Biochemist: What surface does this antibody Fv cover on its target, a bacterial Wzt C-terminal domain-containing protein?

Structural biologist: A patch of strands and adjoining loops, mixing charged and nonpolar side chains. Every structure and binding change here is a computational prediction, not an observation.

Biochemist: The target sequence is: MKVEIFTLCDAATADAGGKLNILGSFDRINAAAIPVTHPLCALAIKLRFERLEEGQKRIRISFMDTDGTAVMPTLEAATQVSFPPGEHSVTACLVLQIQQIKLPNYGEYSIDLAVDGRHEASIPFFVRPPLGQETES

The starting antibody is: VH: QVQLQQWGAGLLKPSETLSLTCAVYGGSVSGYYWSWIRQPPGKGLEWIGEILDRRRIKYNPSLKSRVTMSVDTSKNQFSLKVSSVTAADTAVYFCARDDRSPHSGGVWGKGTTVTVSS VL: QSVLTQPPSASGTPGQRVSISCSGSSSNIGSQFVWWYQQLPGTAPKLLIFGNNERPSGVPDRFSGSKSGTSASLAISGLRSEDEADYYCAAEEASTGARVFGTGTKVTVL

A model of the two together, with the target as the first chain:
């Protein structure tokens, strides 16, 4: 399988026709003070599967700080991969809504994607002071 | 078919360090989440932690100060250490792969009995 | 401390339906997936149910899971003598990120 889209965004939708809509993808949260709570965002995910990979897939998302400490509980979802007659490649789109994520420190965080217990991708995001400075605060 | 074999010292004195190893056969240790779970005699299951790699480790908060987990990709193994053991650490210890596959009921080691003398 | 509470025992005769409850809180069962494990005597646990109500391959359809609010339930329909085992629920605790097992239920087939 391949990860075609894996992004943090303000909002996303996935329709039954397989279309994924992404509003406001980002990798940075500016916060005047720590700890900060981010009230609402989403993960938009598009996965490509081949014929031999038909069946139910379980998605696991982990949010971690630079020390590998989880900053929220693991998010889990499931999707059924089915192939229409004659199709040899299909995609699954998922949107995971994230509420009230508490971020204790400035710095880099990672979001890890696993499918059926296998780690498939990692993306970073950053919590920074509001003046846009990328140096130490 | 992935299979797990586990081993380690089965009898310890108080204050010693428990060290357990789990070897992965028929698959790679890399790219999967691995767990340790223990079961005191006649008691229920207690999750100890899970590890993907050096940077991605979760521990049971009640044990975090005494527990270390690691992965050795060159040996295709993962390991558990529990420092400063007491009689309360007496249990059967299981290693497991996070079982999210629809093809099996899970991948668990057979368990290692650990006794800490009183 | 987070605890998932199960009845210590349940029993039935062959062919009956047995249900096992698992009580938690909004920070675990109420917001996270529930898992169920079967442990036959002297063996490692085996996954029965994942994602609240889904069965891995090889698990008979007489095992079913459900979830409502902060509680989950495992049902065994058509009870058989081989179902005599300990059963554990599990969920992640949102406040800690740790996995928590239930207290366990011994099922006896009479």
């Amino acid at each position: 399988m391949k990860v075609e889209i894996f992004t943090l965004c303000d909002a996303a939708t996935a329709d039954a026709g397989g279309k994924l809509n992404i509003l406001g993808s980002f990798d940075r949260i500016n916060a005047a003070a720590i700890p900060v709570t981010h009230p609402l965002c989403a993960l938009a995910i598009k996965l490509r599967f081949e014929r031999l990979e038909e069946g139910q897939k379980r998605i696991r998302i982990s949010f971690m700080d630079t020390d590998g400490t989880a900053v929220m509980p693991t998010l889990e979802a499931a999707t059924q991969v089915s192939f229409p007659p004659g199709e040899h490649s299909v995609t699954a789109c998922l949107v995971l809504q994230i509420q009230q994520i508490k971020l204790p420190n400035y710095g880099e965080y990672s979001i890890d994607l696993a499918v059926d217990g296998r780690h498939e991708a990692s993306i970073p995001f950053f919590v920074r002071p509001p003046l846009g400075q990328e140096t130490e605060s | 078919q992935v299979q797990l074999q586990q081993w380690g010292a089965g009898l310890l004195k108080p204050s010693e360090t428990l060290s357990l190893t789990c070897a992965v056969y028929g698959g790679s240790v890399s790219g999967y989440y691995w767990s340790w779970i223990r079961q005191p005699p006649g008691k229920g299951l207690e999750w100890i932690g899970e590890i993907l790699d050096r940077r991605r480790i979760k521990y049971n908060p009640s044990l975090k100060s005494r527990v270390t987990m690691s992965v050795d990709t060159s040996k295709n193994q993962f390991s558990l250490k529990v420092s400063s053991v007491t009689a309360a650490d007496t249990a059967v210890y299981f290693c497991a792969r996070d079982d999210r596959s629809p093809h099996s009921g899970g991948v668990w080691g057979k368990g290692t009995t650990v006794t800490v003398s009183s | 401390q987070s605890v998932l509470t199960q009845p210590p025992s349940a029993s039935g005769t062959p062919g009956q339906r047995v249900s096992i409850s698992c009580s938690g809180s909004s920070s675990n069962i109420g917001s996270q997936f529930v898992w169920w494990y079967q442990q036959l005597p002297g063996t490692a646990p085996k996954l029965l149910i994942f994602g609240n109500n889904e069965r891995p391959s090889g698990v008979p359809d007489r095992f079913s899971g459900s979830k409502s609010g902060t509680s989950a339930s495992l049902a065994i329909s058509g009870l058989r003598s081989e179902d005599e085992a300990d059963y554990y629920c599990a969920a992640e605790e949102a406040s800690t990120g740790a996995r928590v097992f239930g207290t366990g239920t011994k099922v006896t087939v009479l």

Numbering runs sequentially along each chain. Antibody residues are marked heavy or light, and the rest are the target's. What happens with heavy L52Y/light G97M?

Structural biologist: It scores far below the start. Heavy Leu52 originally rests against His119, while light Gly97 has no consistent contact. The variant cannot be placed reliably, so crowding by tyrosine is only a guess, and either edit could be responsible.

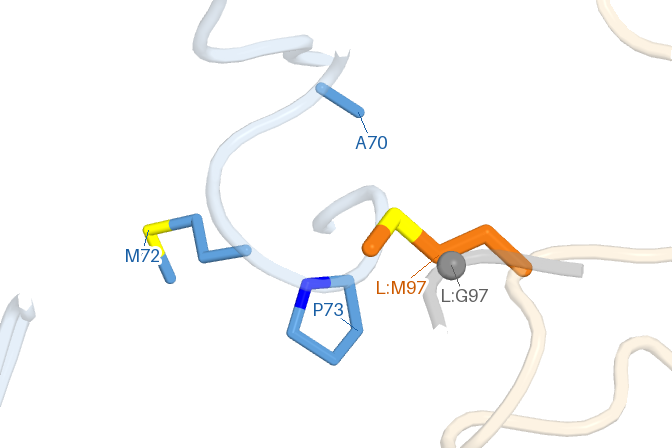
Light G97M is shown with target Ala70, Met72 and Pro73, with the old residue gray, the new one orange and the target blue. Dashes in these pictures mark polar contacts in a single prediction; the text counts only contacts that most of the models share.

Biochemist: And heavy R56S/I57G?

Structural biologist: That is computed to be strongly unfavorable, so the start remains the current lead. Heavy Arg56 lies against Met64, forms a salt bridge with Asp112 and hydrogen-bonds to Ser122; heavy Ile57 grazes Gly68. The new pose is uncertain, but serine lacks arginine's reach and charge, and glycine may loosen the loop.

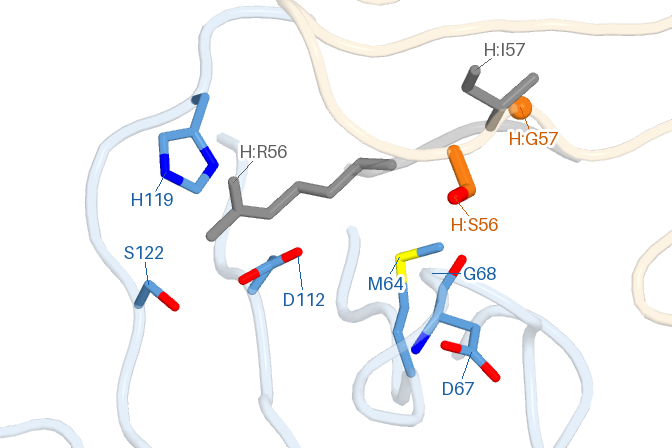
Heavy R56S/I57G is overlaid on the earlier pose, with target Met64, Gly68, Asp112 and Ser122.

Biochemist: What about heavy G31N/R100D with light Q32M?

Structural biologist: It scores above the start and becomes the current lead. Heavy Asn31 keeps the backbone hydrogen bond to His119 and adds contact with Arg118. Heavy Arg100 pairs with Glu76 but sits near Arg60; its replacement meets Asp116 and Gly117 instead, possibly easing repulsion between the arginines. Light Met32 settles against Thr74 and Glu76, where glutamine only skims Pro73 and Thr74. No single edit can take the credit.

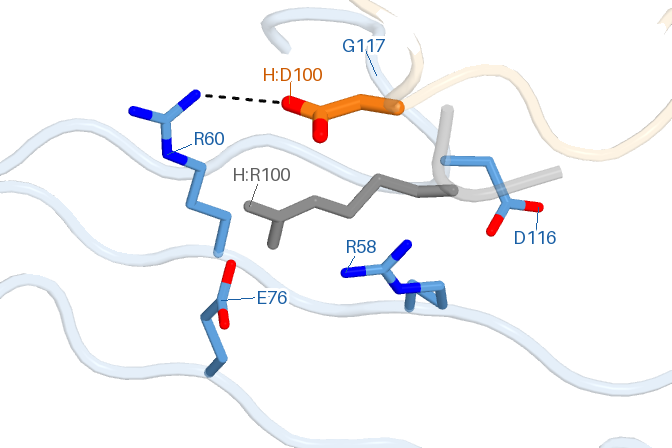
Heavy R100D appears with target Arg58, Arg60, Glu76, Asp116 and Gly117.

Biochemist: How does heavy S101R fare?

Structural biologist: It scores about level with the current lead and is dropped. This CDR-H3 serine brushes Asp116. Arginine leans on Arg118, where charge repulsion may cancel the added packing.

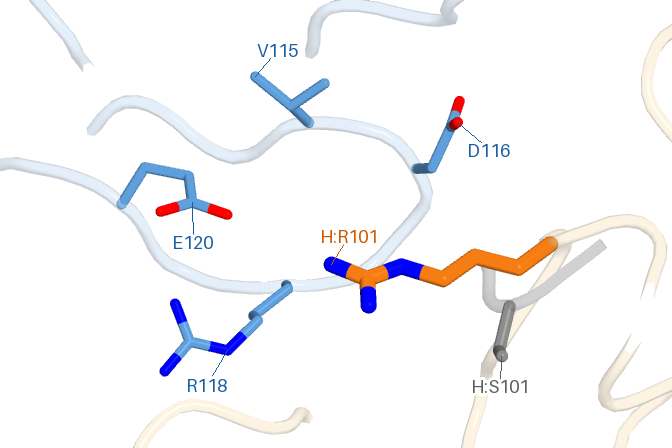
Heavy S101R is shown with target Asp116, Arg118 and Glu120, with the old binder overlaid on the new pose.

Biochemist: And the reversion, light M32Q?

Structural biologist: It is computed to be roughly neutral, and methionine stays. Glutamine retains only faint contact with Thr74 and Glu76, apparently at little cost. That suggests the earlier gain comes mainly from one or both heavy edits.

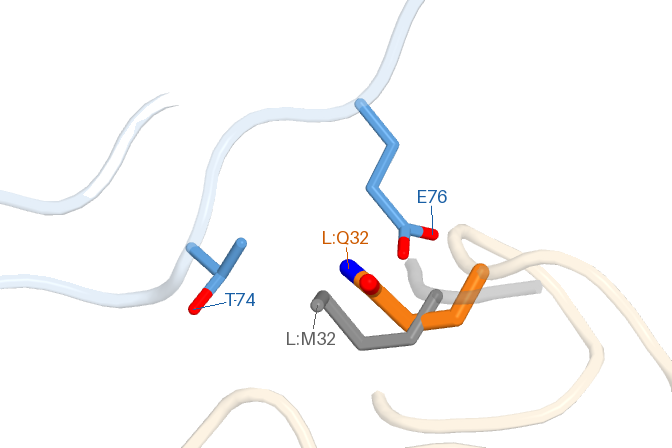
Light M32Q is drawn with target Thr74 and Glu76.

Biochemist: What does heavy S101V do?

Structural biologist: It scores about the same as the current lead, so serine remains. Valine fits more closely against Asp116, but a nonpolar group probably gains little beside a charged residue.

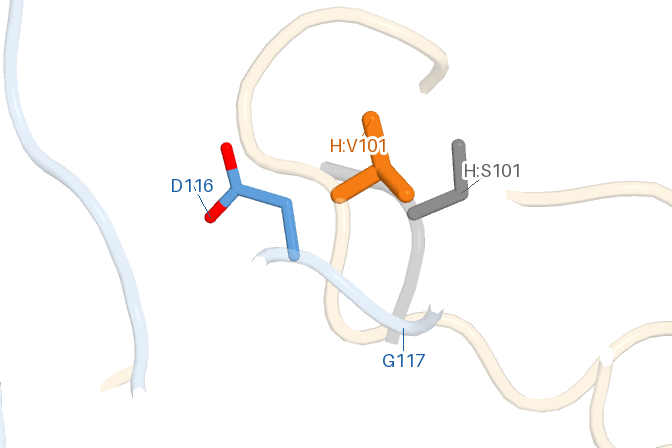
Heavy S101V appears with target Asp116 and Gly117.

Biochemist: And heavy L52T/R55G?

Structural biologist: The pair scores far below the current lead and is discarded. These CDR-H2 edits remove the leucine against His119 and an arginine that forms a salt bridge with Glu108. Either loss could matter, and no dependable pose emerges to show what replaces them.

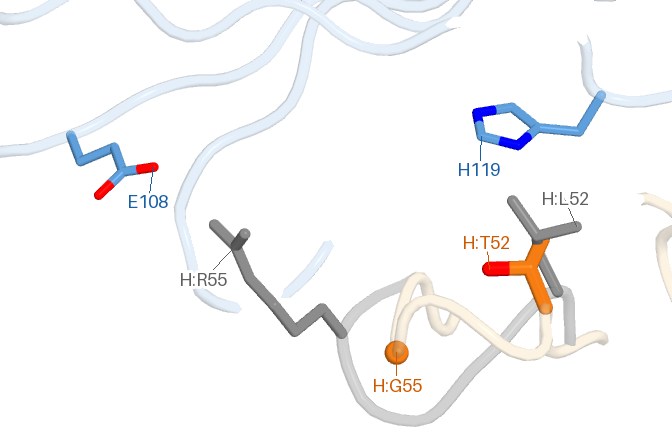
Heavy L52T/R55G is shown with target Glu108 and His119.

Biochemist: What about light F33I?

Structural biologist: It is computed to be unfavorable, so phenylalanine stays. Light Phe33, in CDR-L1, spans Arg58, Glu76 and Ala77 and makes a backbone hydrogen bond with Glu76. Isoleucine keeps only the packing against Glu76. A flat ring seems to cover these strands better than a branched side chain.

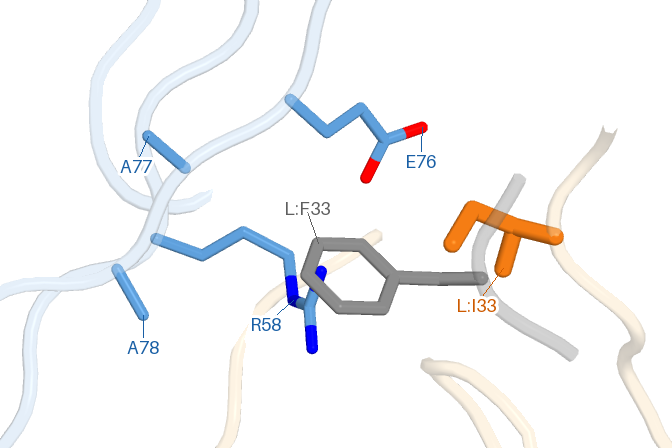
Light F33I is drawn with target Arg58, Glu76, Ala77 and Ala78.

Biochemist: How does heavy S101D/light E92T fare?

Structural biologist: It scores far above the current lead, and both edits carry forward. Heavy Asp101, like serine, only grazes Asp116. Light Glu92 has a salt bridge to Arg60 and a hydrogen bond to Thr74; threonine gives up both and just brushes Glu76. Elsewhere, light Phe33 reaches Ala78 and light Glu54 hydrogen-bonds to Gln56, while light Ala94 leaves Pro73. The light chain may be settling differently, but these contacts neither explain so large a gain nor separate the edits.

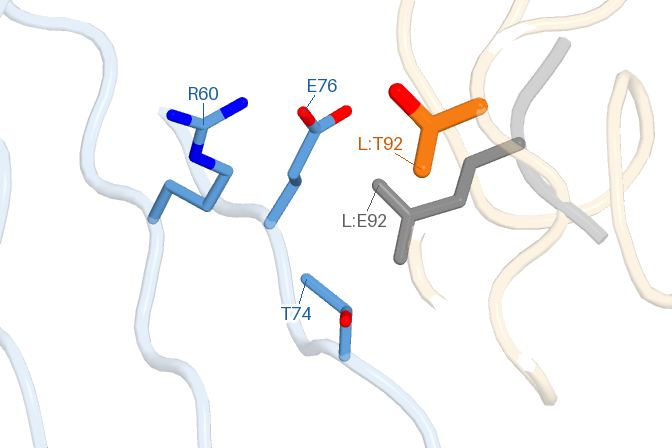
Light E92T appears with target Arg60, Thr74 and Glu76.

Biochemist: And heavy L52F/R56E with light F33T?

Structural biologist: That variant is computed to be highly unfavorable and is set aside. It alters the partners of His119, Asp112 and the patch around Glu76 at once. Its placement is unresolved, but glutamate would plausibly repel Asp112, and threonine offers much less surface than a ring.

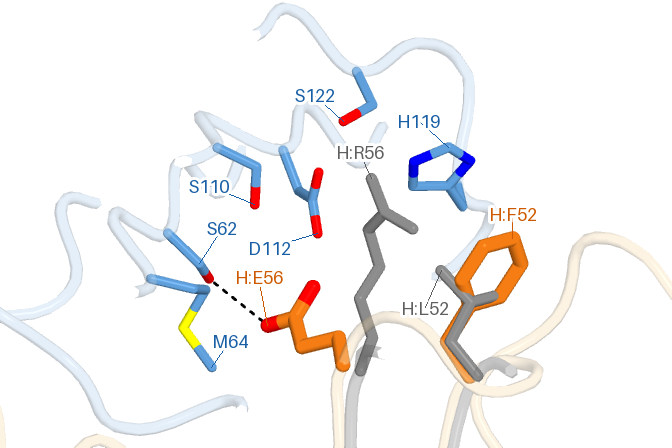
Heavy L52F/R56E is shown with target Met64, Asp112, His119 and Ser122.

Biochemist: What does light G51A do?

Structural biologist: It scores roughly even with the current lead, and glycine is kept. Alanine adds a glancing contact with Gln56 to the existing one with Arg58, while light Glu54 loses its salt bridge to Arg58.

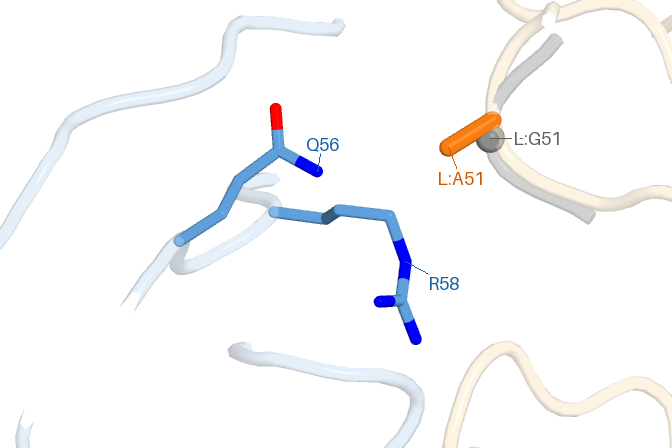
Light G51A is drawn with target Gln56 and Arg58.

Biochemist: What about heavy Y33D/L52S/K58L?

Structural biologist: It scores far below the current lead, which stands. Heavy Tyr33 and heavy Leu52 both press against His119; aspartate offers a hydrogen bond instead, and serine hardly reaches it. Heavy position 58 trades faint contacts with Ser62 and Met64 for one with Gly68. Salt bridges from heavy Glu50 to Arg60 and heavy Arg56 to Asp112 also vanish, suggesting that the disruption spreads beyond the edited residues.

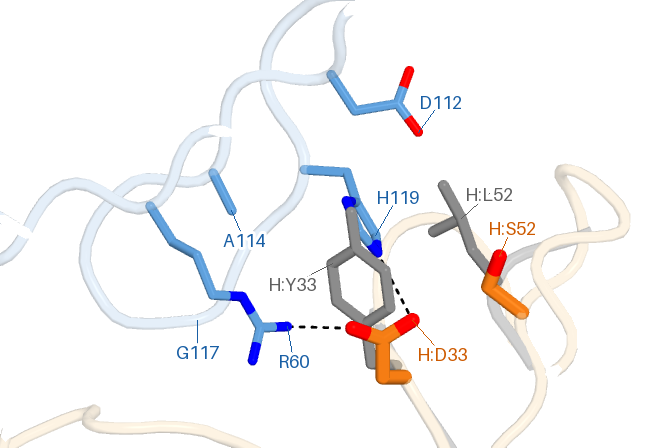
Heavy Y33D/L52S appears with target Arg60, Asp112 and His119.

Biochemist: And heavy D98Q?

Structural biologist: That edit is computed to be favorable and joins the current lead. Neither residue contacts the target consistently here, so the effect looks indirect. Heavy Asp99 gains a salt bridge to Arg60 and light Trp35 meets Arg58, while heavy Asp100 and light Glu54 lose their salt bridges to Arg58. Removing a charge from a run of aspartates may let CDR-H3 rearrange.

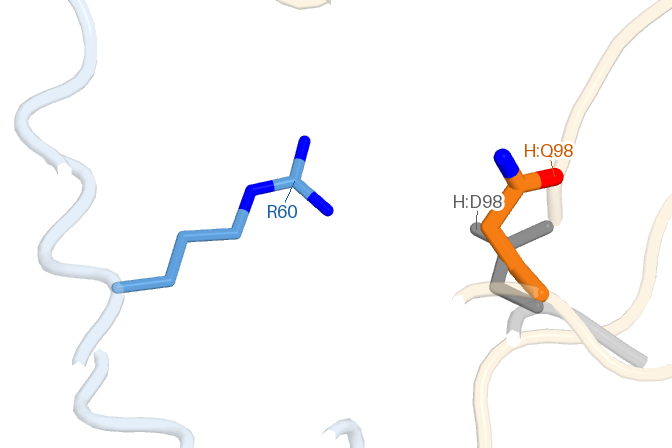
Heavy D98Q is shown with target Arg60.

Biochemist: How does light F33W/F50E fare?

Structural biologist: It scores below the current lead and is not kept. Tryptophan preserves most of phenylalanine's contacts, adding a hydrogen bond to Glu76 but losing Ala77. Light position 50, in the framework, skims Arg58 either way. These small differences do not clearly explain the drop.

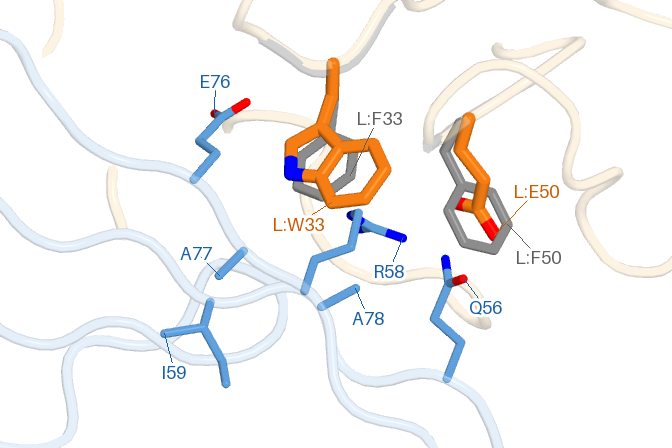
Light F33W/F50E is drawn with target Arg58, Glu76, Ala77 and Ala78.

Biochemist: Which design is best overall?

Structural biologist: The one carrying heavy G31N/D98Q/R100D/S101D and light Q32M/E92T. It scores far above the start, with a confidently predicted interface. Its sequence is: VH: QVQLQQWGAGLLKPSETLSLTCAVYGGSVSNYYWSWIRQPPGKGLEWIGEILDRRRIKYNPSLKSRVTMSVDTSKNQFSLKVSSVTAADTAVYFCARQDDDPHSGGVWGKGTTVTVSS VL: QSVLTQPPSASGTPGQRVSISCSGSSSNIGSMFVWWYQQLPGTAPKLLIFGNNERPSGVPDRFSGSKSGTSASLAISGLRSEDEADYYCAATEASTGARVFGTGTKVTVL

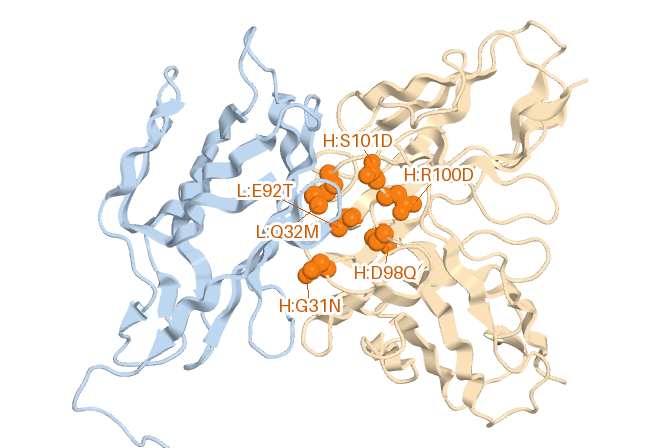
The whole final complex shows the target pale blue, the binder pale orange and side chains that differ from the start as orange spheres.

Biochemist: So what does this target want from a binder?

Structural biologist: The predictions favor aromatic and aliphatic packing around His119 from heavy Tyr33 and heavy Leu52, plus a backbone hydrogen bond from heavy position 31. They favor complementary charges: heavy Arg56 for Asp112, and heavy Glu50 and heavy Asp99 for Arg60. Light Phe33 supplies a flat ring across Arg58 and Glu76 through Ala78. Neutral polar residues suit heavy position 98 and possibly light position 92.

They argue against isoleucine at light position 33, and perhaps against arginine at heavy position 100, near Arg60. Avoid replacing heavy Leu52 or heavy Arg56: every variant that does so scores far lower, although each also carries other edits.